Client: My target is the GTP-binding protein Era from Alphaproteobacteria, possibly just one domain of it.

Target sequence: MAKPSLKSELWIKAQVRLCILQCRGAYIVVRGDPDAGAILVKLNKLDGTAQVLSQVFGIDGQRSWMISTGENPVAELDADLYISRQANRDPDIWVLEIEDPKGDYQLDAAPL

Starting minibinder, 63 residues: SLDAFKEIVEEAIDSGDPSAAEFIVALYQFLKSLTKDPELQKEIEEIGKKGLEEMEKREKEAQ

Computed backbone of the complex, before any changes:
Amino acid sequence: MAKPSLKSELWIKAQVRLCILQCRGAYIVVRGDPDAGAILVKLNKLDGTAQVLSQVFGIDGQRSWMISTGENPVAELDADLYISRQANRDPDIWVLEIEDPKGDYQLDAAPL
Amino acid sequence: SLDAFKEIVEEAIDSGDPSAAEFIVALYQFLKSLTKDPELQKEIEEIGKKGLEEMEKREKEAQ
């Protein structure tokens, strides 16, 4: 049976606080629909590059992630242009930026 | 410190989200995995379980 997922705002706020616990910067760049807004995560490598992850849901309704900008980090401007295009298409979308210079942030390790 | 974790638990409780209990369990299990210190693991688990007890208490009072 598919389980209900957390409301988007709760999930986002939890991620920000989890980043604080790990001494990692995190910022809500775009606020979306608090209940069901789709979520984009920008992983800023702090070297002029970034990756963007898009929320997907599995058969059981569990939140999962795919890399929307490709396997390797892209120029941060290109990541921001991708994000801007998605936000223009979906006004309910959330954008969370996380600082990930070591490449070790794992969204899937917190099965929330 | 674990103050940020306590705040996450409290916000989840206050949210009324039907997934909040599973979230709290998953979260404290995850946080326990980030340390090998058994005293810190106990504290993390205690915070989580106390949150689950508070949720159960509020659920009964709402009936």
């Amino acid at each position: 049976m598919a389980k209900p997922s957390l409301k988007s705002e709760l999930w986002i706020k939890a991620q920000v606080r989890l980043c604080i616990l790990q001494c990692r910067g995190a910022y809500i760049v775009v606020r979306g629909d608090p209940d069901a807004g789709a979520i984009l995560v920008k992983l800023n490598k702090l070297d002029g590059t970034a990756q963007v992850l898009s929320q997907v849901f599995g058969i059981d309704g569990q939140r999962s992630w795919m890399i929307s900008t490709g396997e390797n980090p892209v120029a941060e401007l290109d990541a921001d242009l991708y994000i801007s295009r998605q936000a223009n298409r979906d006004p309910d979308i959330w954008v969370l930026e996380i600082e990930d210079p070591k490449g070790d942030y794992q969204l899937d390790a917190a099965p929330l | 410190s674990l103050d940020a974790f306590k705040e996450i638990v409290e916000e989840a409780i206050d949210s009324g989200d039907p997934s909040a209990a599973e979230f709290i369990v998953a979260l404290y299990q995850f946080l326990k995995s980030l340390t090998k210190d058994p005293e810190l693991q106990k504290e993390i688990e205690e915070i989580g379980k106390k949150g689950l007890e508070e949720m159960e208490k509020r659920e009964k009072e709402a009936q």

What does the site look like?

Consultant: A helical stretch of the target presents nonpolar L10, A14, L18, I20 and L21 beside charged K13 and R17. Loops contribute P4 to K7 near the start of the chain, and A109, P111 and L112 at its end. All structures and binding outcomes here are predictions, with no measured affinities behind them.

Client: Take D to S at position 17 with L to P at position 27. Is binding up, down or flat?

Consultant: Down, in the prediction, with no reliable pose. The binder's loop residue D17 rests against target L6 and L10 and hydrogen-bonds to the K7 backbone, while its L27 meets target L18. Serine may lose that bond and proline may disrupt helix 2; either could be responsible.

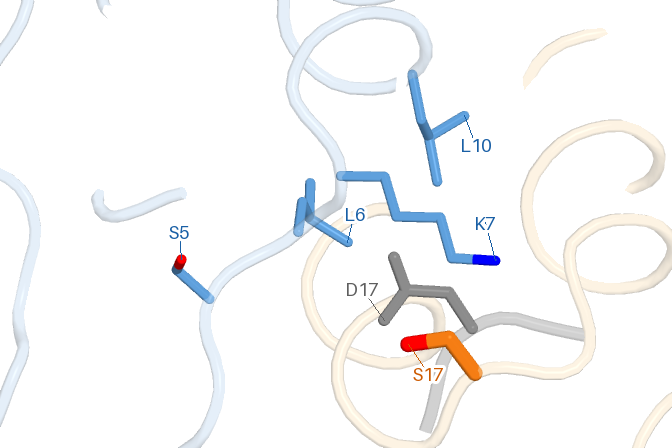
D to S at position 17, overlaid on the parent's pose near target S5, L6, K7 and L10, with the old side chain gray, the new orange and the target blue. These views use one predicted model apiece and draw its polar contacts as dashes; the discussion ignores those that don't recur across predictions.

Client: Is binding gained or reduced with E to W at position 22?

Consultant: Neither; predicted binding is about unchanged. This helix 2 residue trades a salt bridge with target K3 for packing against K3 and P4, and the two may roughly cancel.

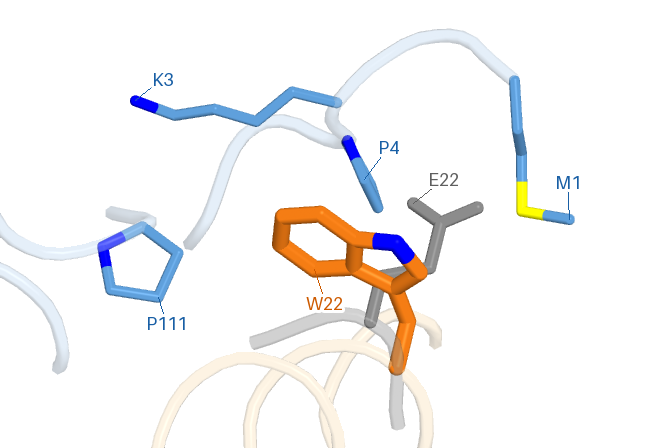
E to W at position 22, with target M1, K3, P4 and P111.

Client: What verdict would you give E to Q at position 11 with L to Y at position 27?

Consultant: Unfavourable; modelled binding goes down and the pose becomes uncertain. Glutamine removes the charge that pairs with target R17 from helix 1, and tyrosine brings a bulky, polar-tipped ring toward target L18. Their effects can't be separated.

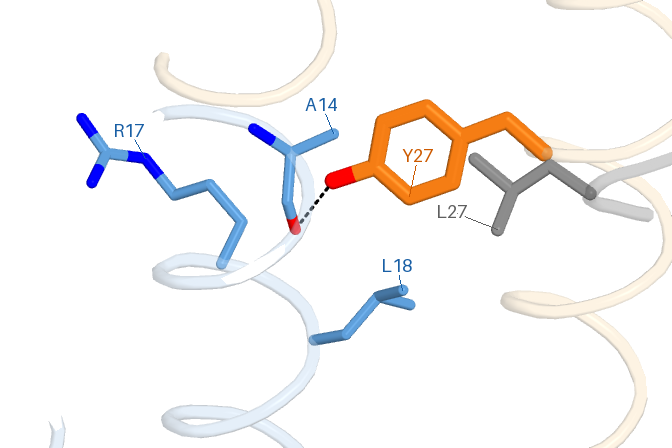
L to Y at position 27, with target A14, R17 and L18.

Client: Up, down or flat for F to K at position 23?

Consultant: Down, as computed, with no dependable placement. The binder's F23 lies against target L6 and L112, and a charge probably sits badly between those leucines.

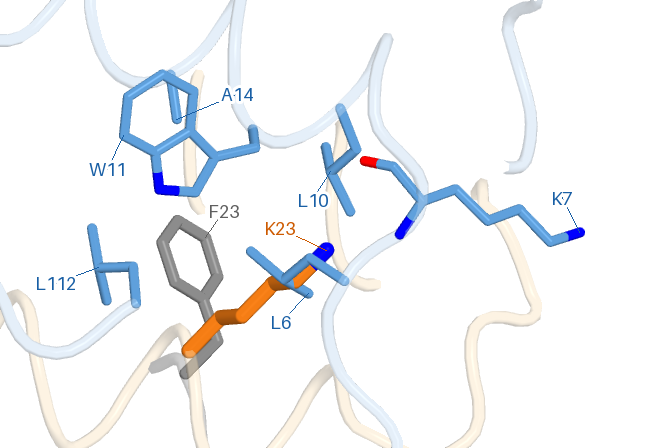
F to K at position 23, overlaid on the parent's pose near target L6, L10, A14 and L112.

Client: Does F to Y at position 30 gain or reduce binding?

Consultant: A gain is predicted. On helix 2, phenylalanine touches only target A109, whereas tyrosine also reaches A110 and P111. The hydroxyl seems to extend the ring's coverage of the target's tail. This mutant becomes the parent sequence.

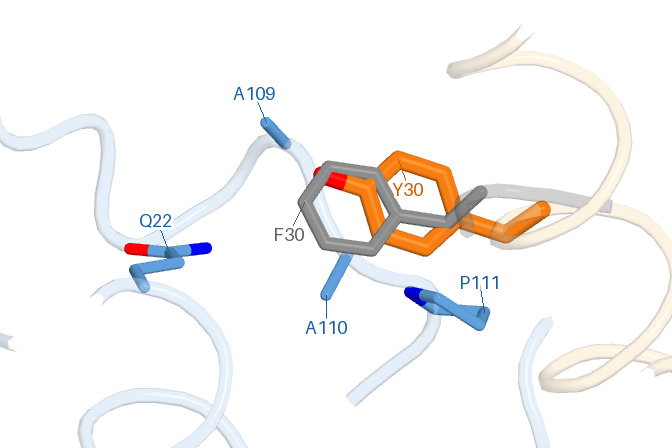
F to Y at position 30, with target Q22, A109, A110 and P111.

Client: Your verdict on E to Y at position 7 with E to Q at position 11?

Consultant: Very unfavourable; predicted binding falls sharply and no trustworthy pose emerges. Both glutamates form salt bridges with target R17, and neither replacement is charged. The arginine likely needs acidic partners, though I can't apportion the loss.

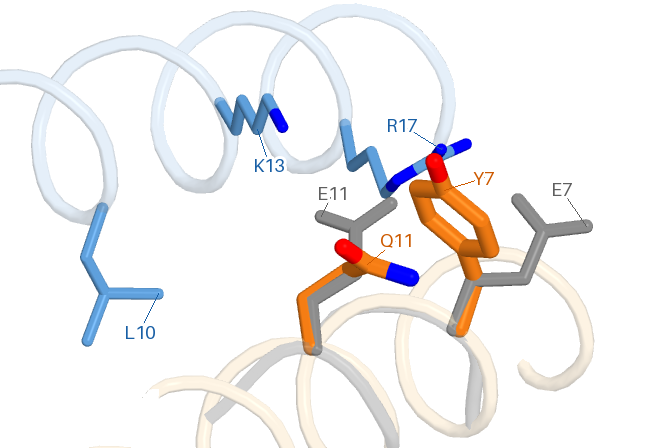
E to Y at position 7 and E to Q at position 11, overlaid on the parent's pose near target L10, K13 and R17.

Client: With A to P at position 4, is binding up, down or flat?

Consultant: Up, in the model, so proline joins the parent sequence. Both residues touch target R17, I20 and L21, so the contacts don't explain it. Proline is often comfortable in a helix's first turn and may steady the start of helix 1.

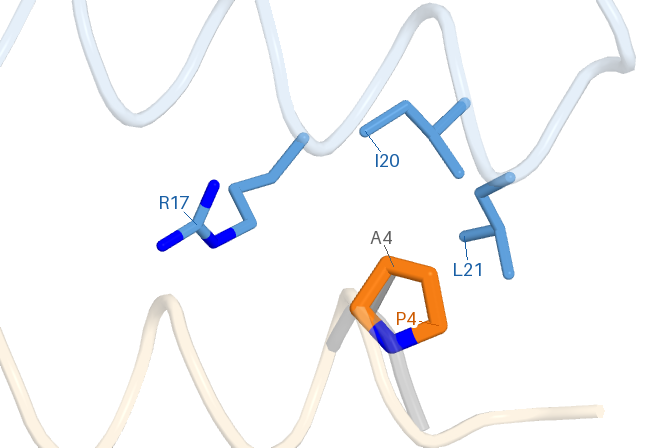
A to P at position 4, with target R17, I20 and L21.

Client: Gained or reduced with S to L at position 19?

Consultant: Gained, by prediction. Serine, early in helix 2, hydrogen-bonds to the backbone of target P4; leucine instead lies against target S5 and L6. Binder S15 adds a backbone hydrogen bond to target K7, binder D17 packs against K7, and binder F23 reaches target L10. Nonpolar packing appears to seat this loop better, and the swap is kept.

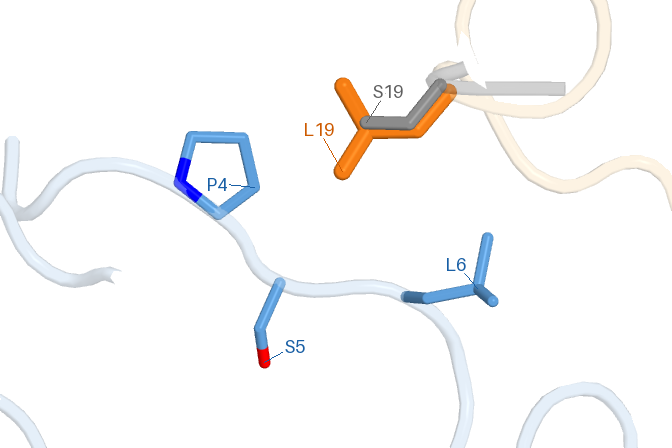
S to L at position 19, with target P4, S5 and L6.

Client: How would you judge L to F at position 27?

Consultant: Neutral; computed binding is flat. The ring keeps target L18 and exchanges P111 for A110, while binder Y30 picks up L18 and binder I8 loses it. Packing seems merely redistributed, so leucine stays.

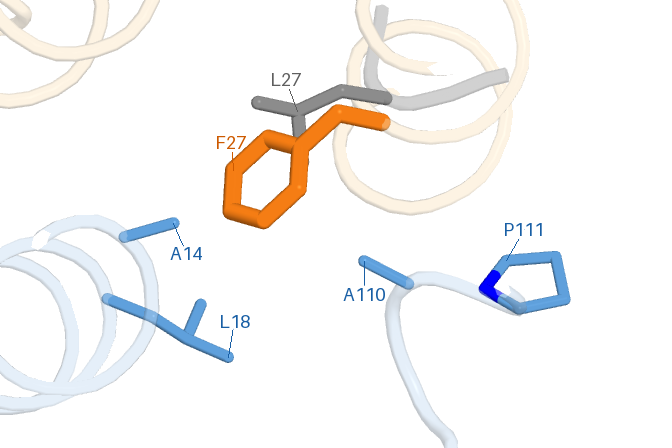
L to F at position 27, with target A14, L18, A110 and P111.

Client: Up, down or flat with L to M at position 19?

Consultant: Flat, in the prediction. Methionine keeps target L6 and trades S5 for K3 and P4, while binder E22 gains a salt bridge with K3. A flexible nonpolar chain apparently does leucine's job, without displacing it from the parent sequence.

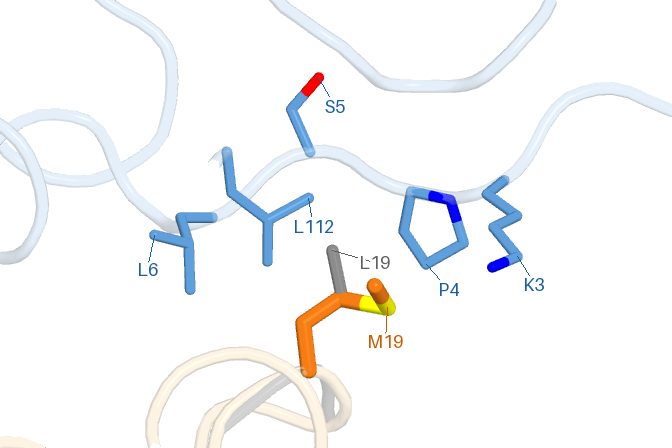
L to M at position 19, with target K3, P4, S5, L6 and L112.

Client: Is binding gained or reduced by L to F at position 19?

Consultant: Reduced, as modelled. Phenylalanine touches target P4 but leaves S5 and L6. Binder S15 loses its bond to target K7, and binder F23 loses target L10. The rigid ring probably can't settle against the loop as leucine and methionine do.

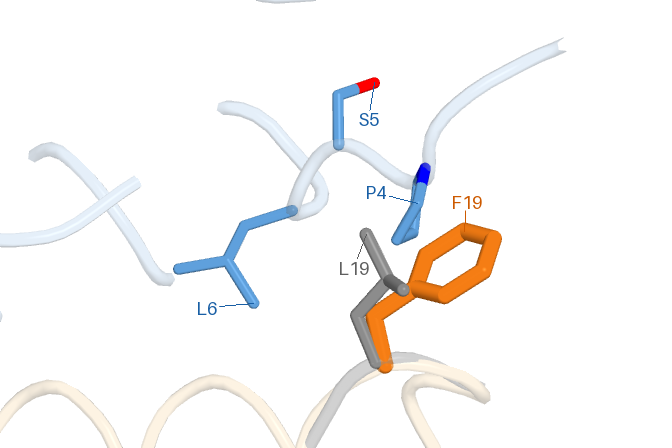
L to F at position 19, with target P4, S5 and L6.

Client: What is the verdict on I to L at position 8 with E to H at position 11?

Consultant: Strongly unfavourable; expected binding drops a long way. Isoleucine, on helix 1, meets target A14, R17 and L18; leucine gives up L18 for K13. Histidine touches target K13 and offers R17 a hydrogen bond in place of the salt bridge. Binder E7 also stops packing on R17, and binder S15 loses its bond to target K7. Altered shape, lost charge or both may be to blame.

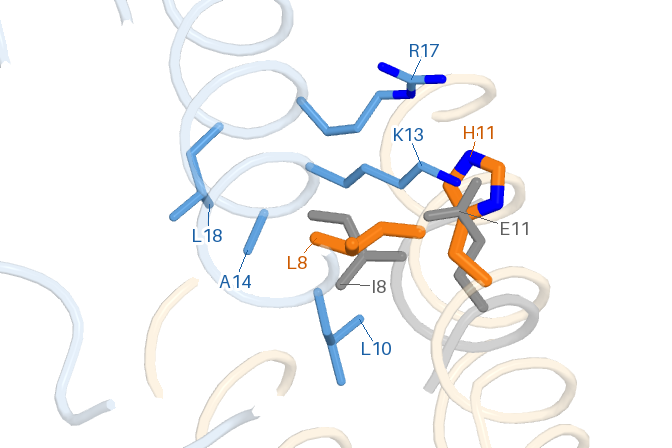
I to L at position 8 and E to H at position 11, with target L10, K13, A14, R17 and L18.

Client: And I to Y at position 8: up, down or flat?

Consultant: Far down, by prediction. Tyrosine adds target L10 and K13, even hydrogen-bonding to the L10 backbone, but leaves L18, which binder Y30 and L31 now touch. Binder S15 loses its bond to target K7, and binder D17 loses target L6. I infer that the large ring shifts the interface at a cost its new contacts can't repay.

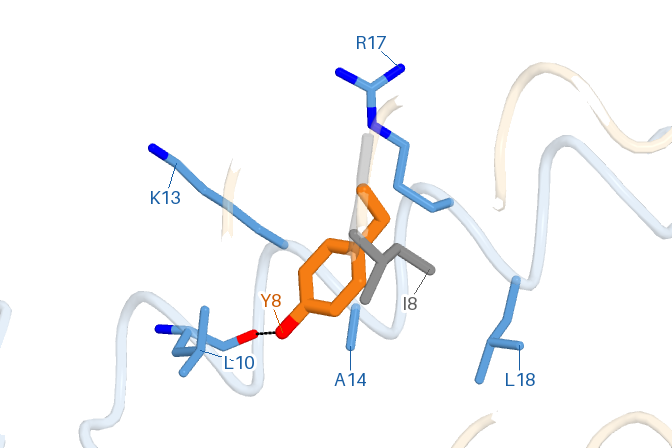
I to Y at position 8, with target L10, K13, A14, R17 and L18.

Client: Does binding gain or lose with F to Q at position 5?

Consultant: It loses heavily in the model, and the pose is unreliable. The binder's F5 only grazes target L21, so direct contact explains little. The ring may support the binder's own fold.

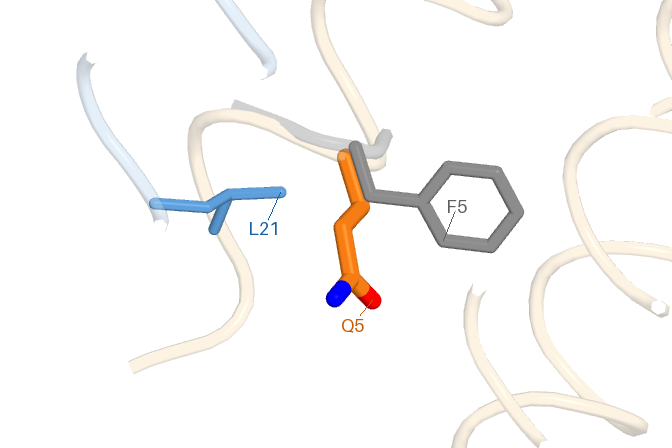
F to Q at position 5, with target L21.

Client: Your verdict on E to D at position 11 with A to S at position 26?

Consultant: Favourable; predicted binding goes up, and both swaps enter the parent sequence. Aspartate keeps the salt bridge with target R17, and serine, on helix 2, touches target P111 as alanine does. Binder L27 loses P111. Those contacts don't account for the gain, and neither swap can be credited alone.

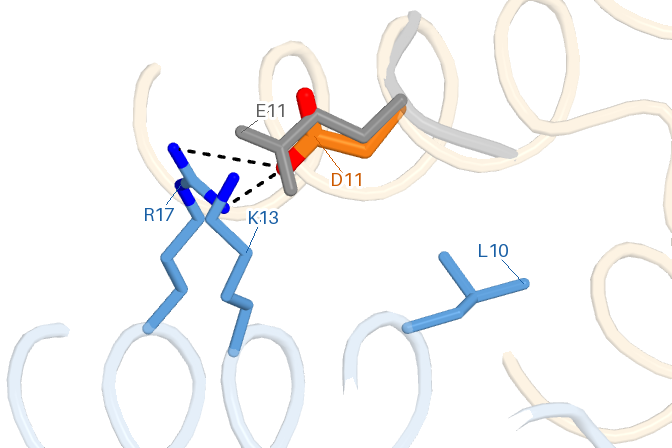
E to D at position 11, with target L10, K13 and R17.

Client: Is E to Q at position 10 up, down or flat?

Consultant: Flat, as computed. Neither residue makes lasting contact with the target from this spot on helix 1, so the charge seems dispensable. The parent sequence stands.

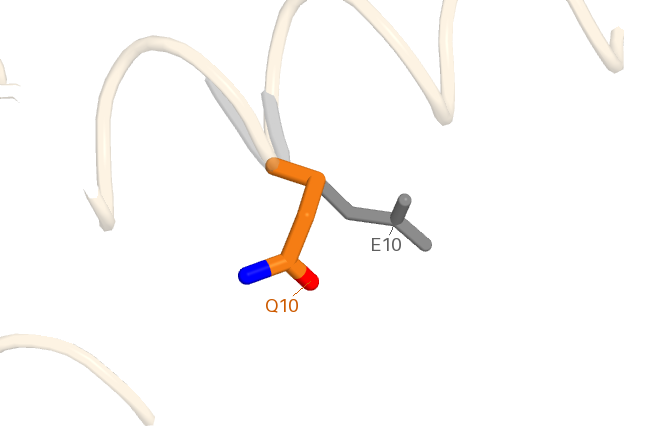
E to Q at position 10, with no target residue near enough to show.

Client: Gained or reduced with D to N at position 3?

Consultant: Neither, in the prediction, so aspartate stays. Both side chains remain clear of the target, which probably explains why neutralizing this helix 1 acid matters little.

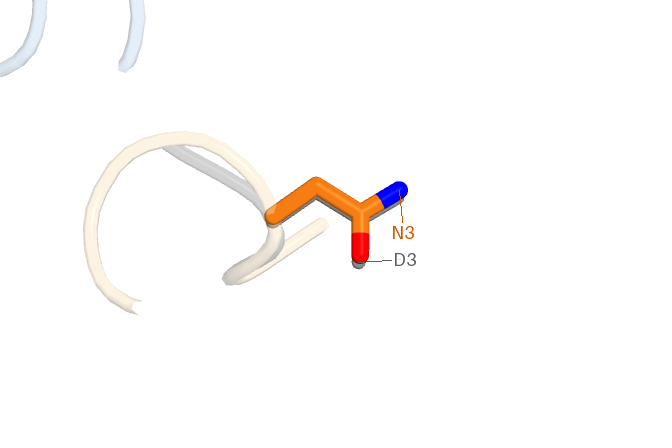
D to N at position 3, with no target residue close by.

Client: How do you rate M to L at position 55?

Consultant: Neutral; modelled binding is level, and methionine stays. This helix 3 position is off the interface with either residue. Binder D11 gains a salt bridge with target K13, without evident benefit.

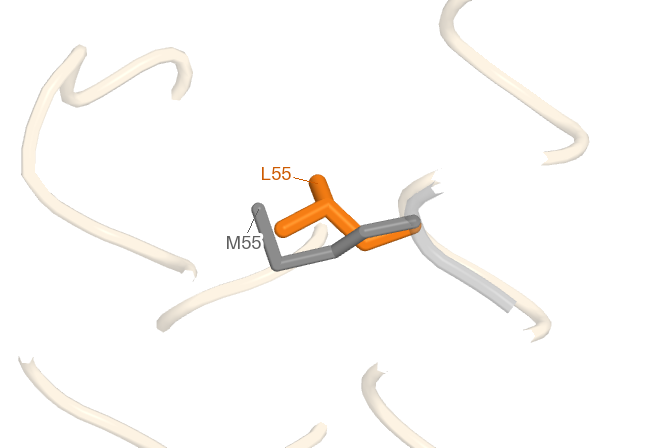
M to L at position 55, with no target residue within drawing range.

Client: Up, down or flat for F to I at position 23?

Consultant: Down, by prediction. Phenylalanine now spans target L6, L10, A14 and L112; isoleucine reaches only L6 and L112, and binder S15 loses its bond to target K7. Since lysine also fares worse, the position seems to need both nonpolar character and the ring's breadth.

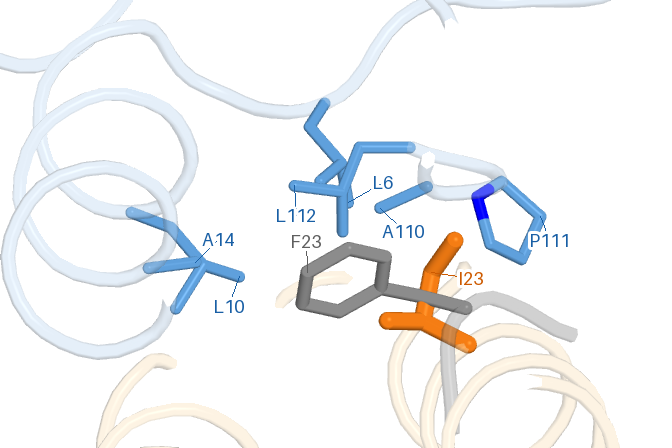
F to I at position 23, with target L6, L10, A14 and L112.

Client: Which design comes out best overall?

Consultant: The one carrying A to P at position 4, E to D at position 11, S to L at position 19, A to S at position 26 and F to Y at position 30. Its predicted binding is far better than the starting design's, with a confidently modelled interface.

Its sequence: SLDPFKEIVEDAIDSGDPLAAEFIVSLYQYLKSLTKDPELQKEIEEIGKKGLEEMEKREKEAQ

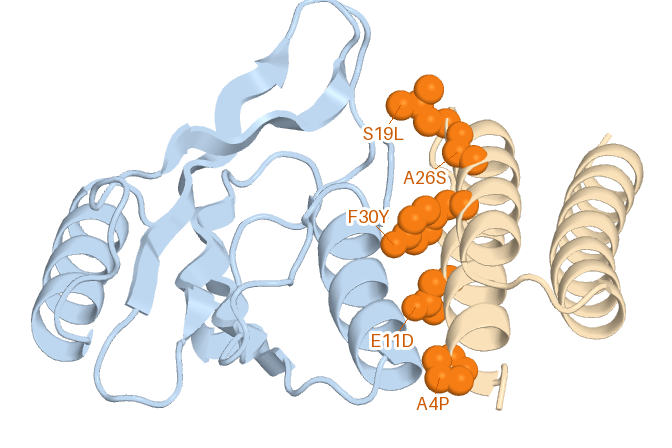
The whole final complex, with the target pale blue, the binder pale orange and side chains that differ from the start as orange spheres.

Client: So what does this target want from a binder?

Consultant: On the binder's helix 1, the predictions favor acids at positions 7 and 11 facing target R17, isoleucine at 8 against target A14 and L18, and proline at 4 beside target I20 and L21. Binder S15 and D17 hold target K7 through hydrogen bonds.

On helix 2, they favor leucine or methionine at 19 against target L6, and phenylalanine at 23 bridging target L6, L10, A14 and L112. Leucine or phenylalanine at 27 covers target L18, while a small residue at 26 and tyrosine at 30 meet the target's tail.

They argue against large rings at binder positions 8 and 19, lysine or isoleucine at 23, and glutamine in place of the possibly structural F5. Removing the acids facing target R17 also looks risky, although those losses all come from paired swaps.